Minibinder variants against a Labrys ribosomal-protein-alanine acetyltransferase

Target sequence: MDICIRKAEGEKDLSFMLGLGRRLAAVIETGLHEPAEIQAFQDAFSAVNLRNPAAGSLSLIAEDSVGIGHGFLHALPGADGITGRTIGYVALLAVTEEAEGTGVAKRLLASAEDWAREQGYAALSLDVFASNHRGRLFYERNGFATETLRLVKKL

Starting binder sequence: GRKLNEDHKRRLLDLLQQLIDVFRAAGVPAEARVVAILQEHKQLVREGKFTYAHYQRAAFLVPANFGAESEDLEKSAEILKKILEVLREAQ

In silico complex, binder last:
Amino acid sequence: MDICIRKAEGEKDLSFMLGLGRRLAAVIETGLHEPAEIQAFQDAFSAVNLRNPAAGSLSLIAEDSVGIGHGFLHALPGADGITGRTIGYVALLAVTEEAEGTGVAKRLLASAEDWAREQGYAALSLDVFASNHRGRLFYERNGFATETLRLVKKL
Amino acid sequence: GRKLNEDHKRRLLDLLQQLIDVFRAAGVPAEARVVAILQEHKQLVREGKFTYAHYQRAAFLVPANFGAESEDLEKSAEILKKILEVLREAQ
Repeated sequence: MDICIRKAEGEKDLSFMLGLGRRLAAVIETGLHEPAEIQAFQDAFSAVNLRNPAAGSLSLIAEDSVGIGHGFLHALPGADGITGRTIGYVALLAVTEEAEGTGVAKRLLASAEDWAREQGYAALSLDVFASNHRGRLFYERNGFATETLRLVKKL
Repeated sequence: GRKLNEDHKRRLLDLLQQLIDVFRAAGVPAEARVVAILQEHKQLVREGKFTYAHYQRAAFLVPANFGAESEDLEKSAEILKKILEVLREAQ
């Protein structure tokens, strides 16, 4: 797949990111929540990050040679949980079903790594739900290591 | 940031109070818990210990309590954007 990575701009890109971001809810299972609650959370999380992007944040679109979008990434300044030092944080990374297994997510992630280096951040971090097995394997293969685990026991 | 100057603290306290006010006015089921967390964050600001980690926790409270199309989410997102701006200045 012939892909170009560019910065997101305008309402068309915002609509694409919000729409595709809905797919991120499909891999979330918690044992405590109904699918509708999970979808509502994901939609609100995407809206809070994408409609009013923080200063210094990054939104990237992956598109093909005819301008069809196949993925996006949103990153912003975050924190090292131990020291409080600023590091990069990937809030959202989604690809279309057609782009799964094609290297699009890896190229988006690589671009976020370049951005983090340009900002002077020593690390790039993210959160991934335990049930997102495909995402966890992808990040592990791309050099991420688990730092902490949040455990929940249903009572 | 490692250190917040007095201007940073003043602005962060004001912004966190504005966020508290949004949650109180909305009357969400988790209001008491959310307000308690945000009051703890205000105390961390006074002590110069408020960081991006506390911002991230506050940022997750918004989508947990407000729908994507709600006016309360929009107000909260603007407040969060300003909090992050202050933290960047303190670098």

The target was the ribosomal-protein-alanine acetyltransferase of Labrys. The site ran from a target helix (F41 to R51) through the following loop to strand residues around P77 and T86. The 91-residue minibinder covered it with helices 3 and 4, the loop between them and its C-terminus. All structures and effects on binding were computed, and none was measured.

The E69Y mutant was predicted to bind far less avidly than the starting design, which served as the current lead. Binder E69, in the loop between the helices, had formed a salt bridge with target R51. Tyrosine could not supply that negative charge, which may be why the mutant had no reliable docked position.

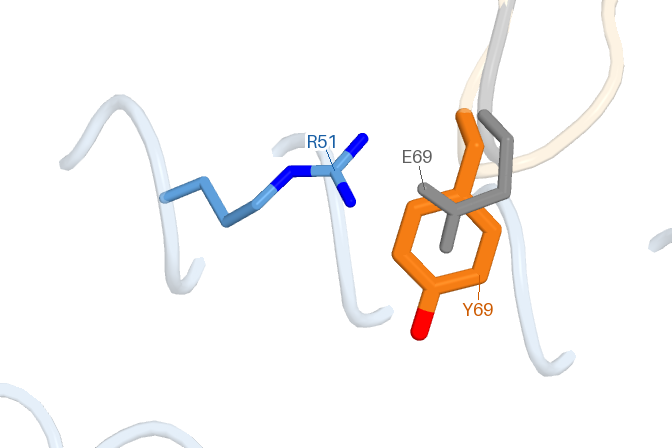
E69Y beside target R51, with the old side chain in gray, the new one in orange and the target in blue. Here and below, any dashes link polar atoms that lie close in one sampled model; the discussion ignores those that don't recur across predictions.

As a result of E74H, predicted affinity fell sharply. E74, on binder helix 4, had hydrogen bonded to target N52, and with histidine the complex could not be modelled with confidence. The mostly neutral ring was probably a poor substitute for a carboxylate engaged in that bond.

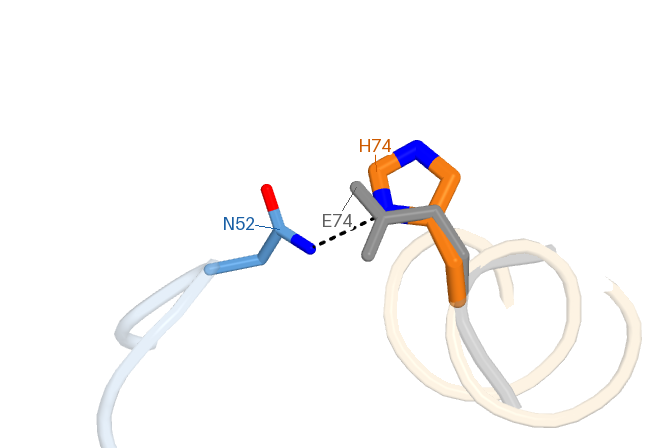
E74H shown with target N52.

According to the structural model, F60G greatly weakened binding. F60, on binder helix 3, had rested against F41 and F45 of the target helix, and the mutant found no convincing placement. Glycine removed the aromatic ring from this hydrophobic patch and may also have loosened helix 3.

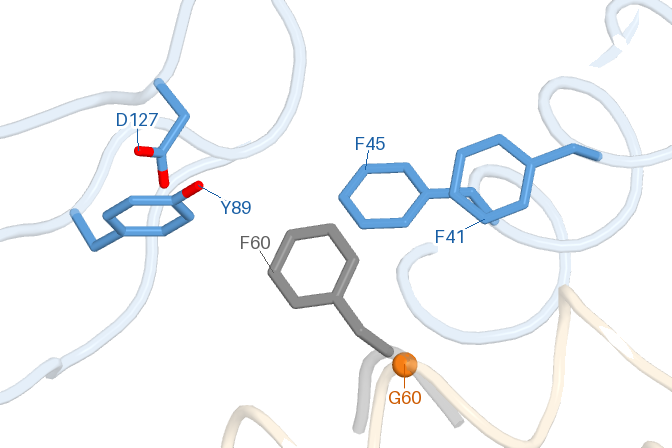
F60G with target F41, F45, Y89 and D127.

With K81R, binding was expected to stay level with the current lead. K81, on binder helix 4, had only grazed target N52, P53 and A54. Arginine kept the charge and lay against P53 and A54, while binder R88 gained contact with target G56. The closer fit brought no evident benefit, and the change was not kept.

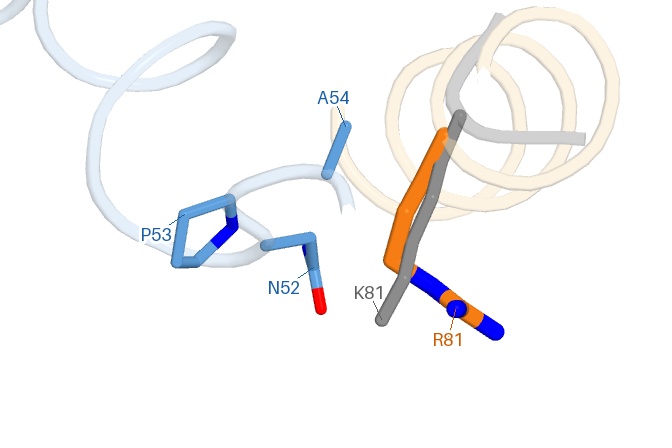
K81R beside target N52, P53 and A54.

The Q56L mutant was predicted to bind less avidly than the current lead. Q56, on binder helix 3, had just brushed target G78, A79 and Y89, and the leucine version could not be placed reliably. Such faint contacts explained little, although the position may prefer a polar side chain.

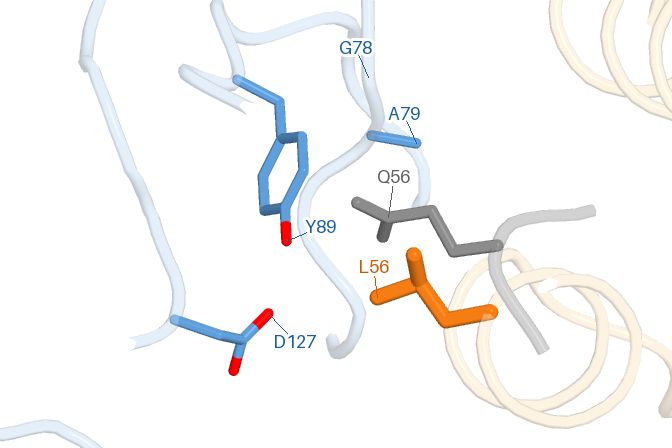
Q56L with target G78, A79, Y89 and D127.

After Q91H, computed affinity held steady. The binder's terminal Q91 had both leaned on target T86 and hydrogen bonded to it. Histidine retained only the packing, suggesting that the bond contributed little. The current lead kept glutamine.

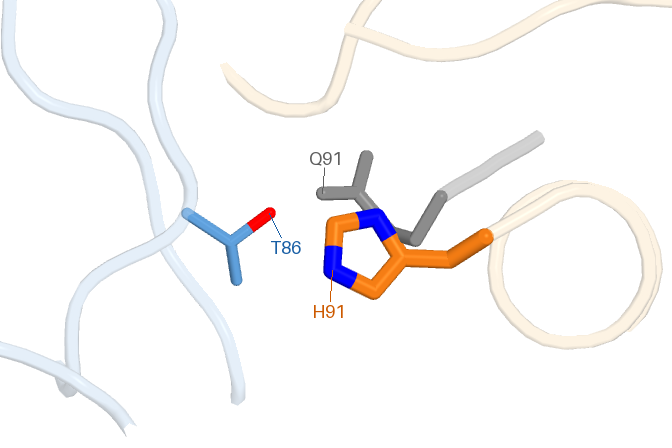
Q91H next to target T86.

In the model, Q56N left binding essentially unaffected. The shorter amide lost glutamine's light touch on target G78, A79 and Y89. Elsewhere, binder R88 met target G56, and binder Q91 lost its hydrogen bond to target T86. Set beside Q56L, this suggested that polarity mattered more here than reach. The change was not carried forward.

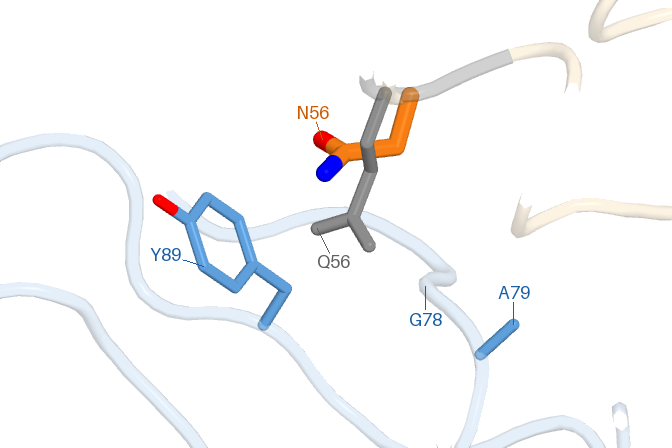
Q56N with target G78, A79 and Y89.

For K81T, binding was expected to decrease relative to the current lead. Lysine had skimmed the target loop from N52 to A54, whereas threonine left the binder's placement uncertain. Since arginine had been tolerated, the likely cost was lost length or positive charge, or threonine's poor fit to a helix.

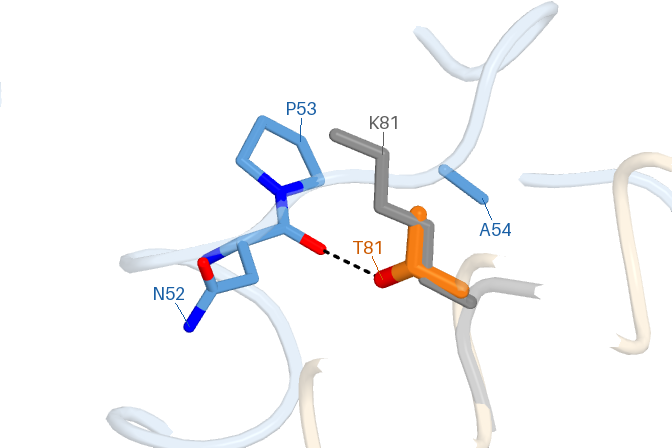
K81T beside target N52, P53 and A54.

The R88Y mutant was predicted to bind far more avidly and became the current lead. R88, late in binder helix 4, had lain against target A55 and P77. Tyrosine covered target A55 and G56 and hydrogen bonded to Q119, its flat ring and polar tip apparently suiting small loop residues with an amide nearby. Binder Q91 switched its hydrogen bond from target T86 to Y121, and binder L73 lost contact with target A47.

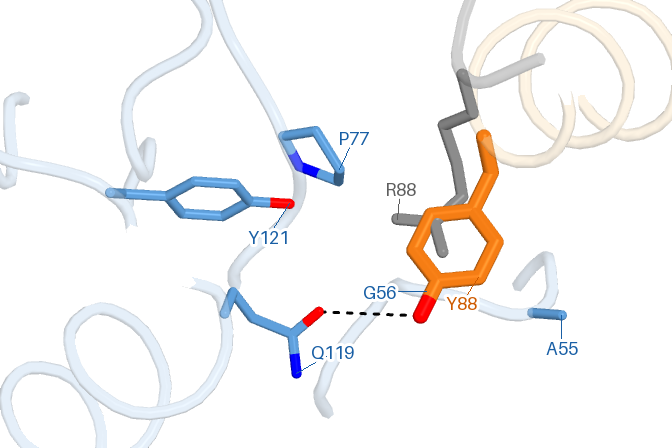
R88Y among target A55, G56, P77, Q119 and Y121.

As a result of T51L, modelled affinity dropped steeply. T51, in a binder loop, had scarcely reached target A79 and G84, and leucine made no lasting contact. Binder Q56 gained a hydrogen bond to the target A79 backbone, while binder Q91 lost its bond to target Y121. The binder may have shifted, but the local contacts did not explain so large a loss.

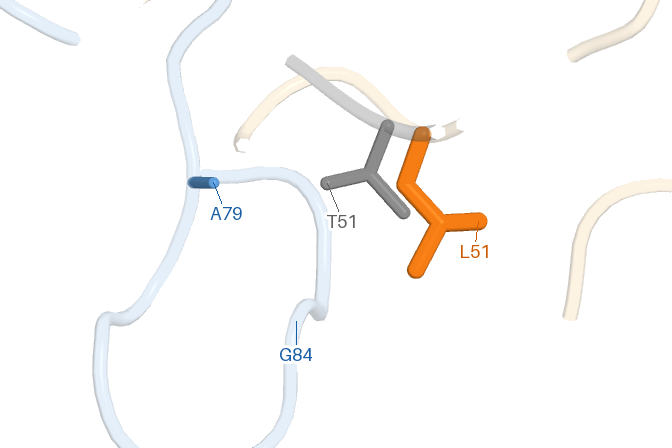
T51L near target A79 and G84.

According to the structural model, E74H on the R88Y background left binding about the same, and it was not kept. In this lead, binder E74 had no stable contact with the target, and neither did histidine. The contrast with the earlier E74H suggested that the cost depended on whether the glutamate was engaged.

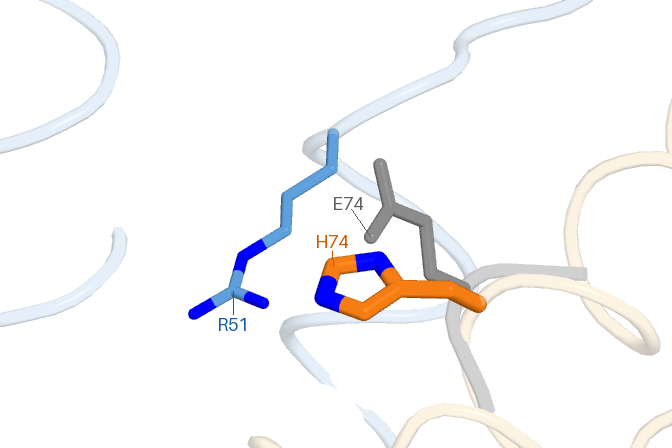
E74H shown with target R51.

Once Y88H was introduced, binding was expected to fall far below that of the current lead. Histidine lost tyrosine's packing on target A55 and G56 and its hydrogen bond to Q119, probably because the smaller ring could not span them. As with T51L, binder Q91 let go of target Y121, and binder Q56 bonded to the target A79 backbone.

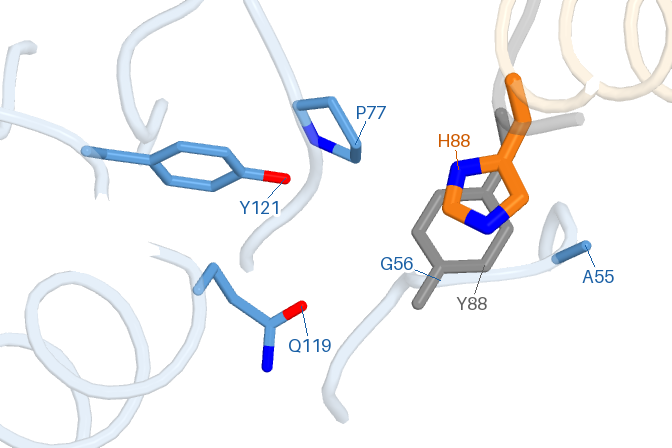
Y88H among target A55, G56, P77, Q119 and Y121.

The E78K mutant was predicted to bind more avidly, making E78K/R88Y the current lead. At this position on binder helix 4, glutamate and lysine alike only grazed target N52. The gains came from neighbours: binder E74 hydrogen bonded to target N52, and binder E85 packed against target A55 and bonded to its backbone. Reversing a charge on this acidic stretch may have eased repulsion and helped position those glutamates.

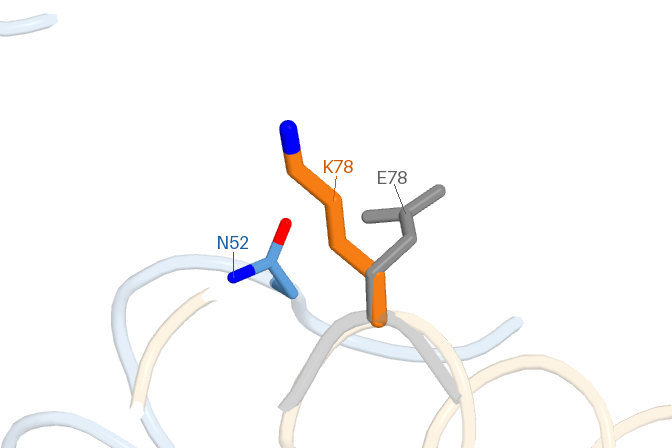
E78K next to target N52.

With K81E, computed affinity decreased greatly. In the current lead, binder K81 lay along target N52, P53 and A54, and the glutamate mutant gave no dependable complex. Together with the arginine and threonine results, this pointed to a preference for a long, positive side chain. Those target residues are uncharged, so repulsion from the binder's own E85 may have contributed.

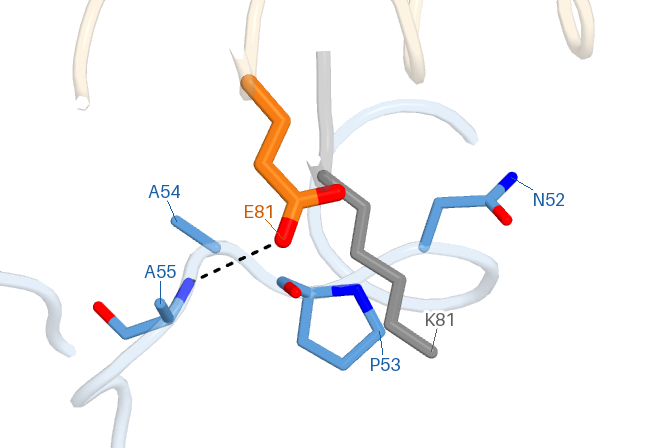
K81E with target N52, P53, A54 and A55.

In the model, L84R strongly reduced binding. Arginine, on binder helix 4, preserved leucine's contacts with target A54 and L76 and added a hydrogen bond to the target P77 backbone. Binder A77 and Y88 also met target N52 and P77, respectively. However, binder E85 lost its hold on target A54 and A55, including the backbone bond. A bulky, charged group in this nonpolar spot probably cost more than the new contacts returned.

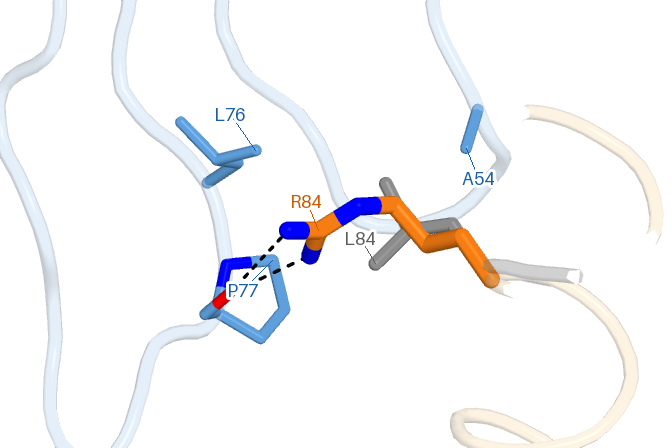
L84R beside target A54, L76 and P77.

For E74L, binding was expected to weaken relative to the current lead. Binder E74 by then formed a salt bridge with target R51 as well as a hydrogen bond to N52. Leucine could make neither and hardly reached R51, which also lost its bond to the backbone of binder A68. The glutamate may have helped hold that arginine in place.

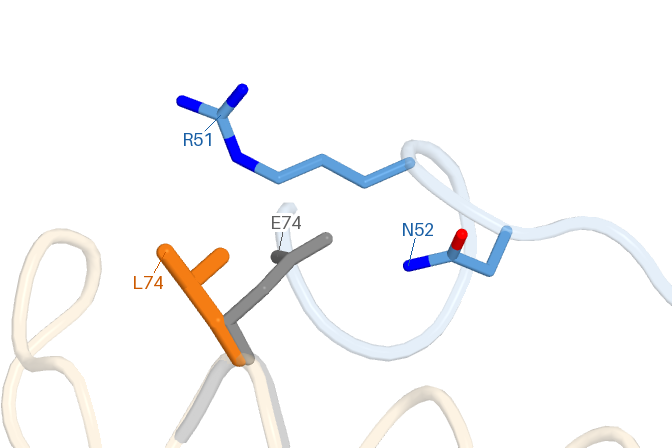
E74L with target R51 and N52.

The P63A mutant was predicted to bind more avidly, and P63A/E78K/R88Y became the current lead. Alanine, on binder helix 3, sat against target F41, A44 and F45 just as proline had. Binder A64 gained contact with target F41 and binder L73 with target A47, although binder V62 left target V48. Proline lacks the backbone NH that a helix uses for hydrogen bonding, so replacing it plausibly let helix 3 settle better.

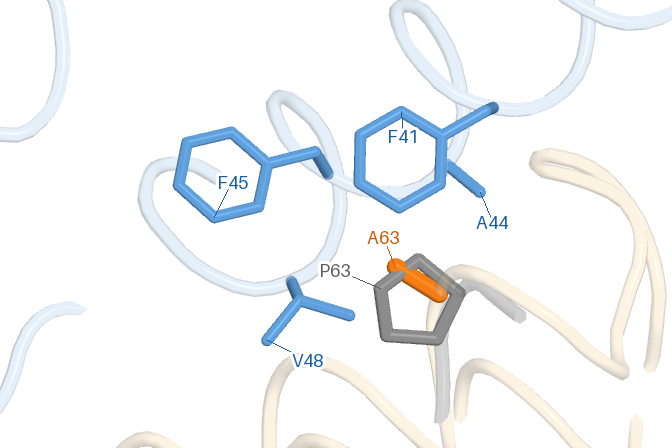
P63A among target F41, A44, F45 and V48.

After L84S, predicted affinity held, and the current lead kept leucine. Serine stayed against target A54, gave up L76 and hydrogen bonded to the A55 backbone. Binder A77 gained contact with target N52, while binder K81 lost target P53 and A54, and binder E85 lost target A54. The new bond may have offset the reduced packing.

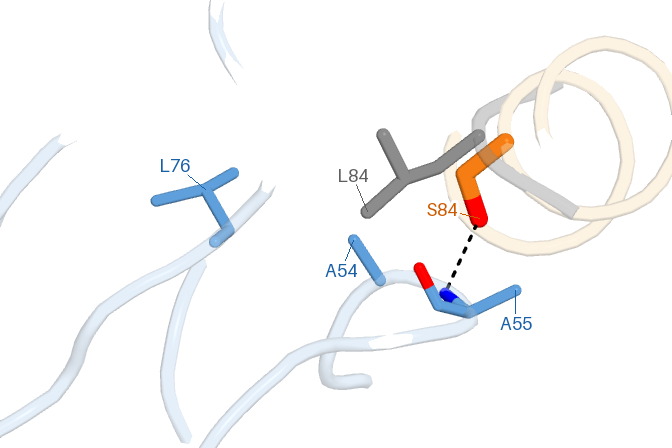
L84S beside target A54, A55 and L76.

The best design overall was P63A/E78K/R88Y, which had a confidently modelled interface and was predicted to bind far better than the start.

Final binder sequence: GRKLNEDHKRRLLDLLQQLIDVFRAAGVPAEARVVAILQEHKQLVREGKFTYAHYQRAAFLVAANFGAESEDLEKSAKILKKILEVLYEAQ

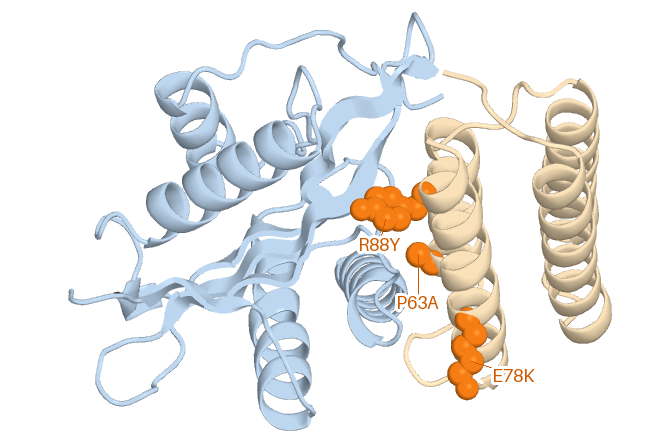
The final complex, with the target in pale blue, the binder in pale orange and the side chains that differ from the start as orange spheres.

On the target helix, the predictions favored hydrophobic cover around F41, A44 and F45, supplied by an aromatic binder F60 and by alanine in preference to proline at binder position 63. They favored glutamates at binder positions 69 and 74 to meet target R51 and N52. Along the target loop, they favored lysine at binder position 78, lysine or arginine at 81, leucine or serine at 84, and especially tyrosine at 88, reaching across target A55 and G56 to Q119. Binder Y52 and L73 also packed into the interface but were never varied.

The changes to avoid in the binder, by the same predictions, were stripping the ring from 60, replacing an engaged glutamate at 69 or 74, putting a short or acidic residue at 81, crowding 84 with arginine, and shrinking 88 to histidine. Leucine was also disfavored at the polar positions 51 and 56, even though both lay at the very edge of the interface.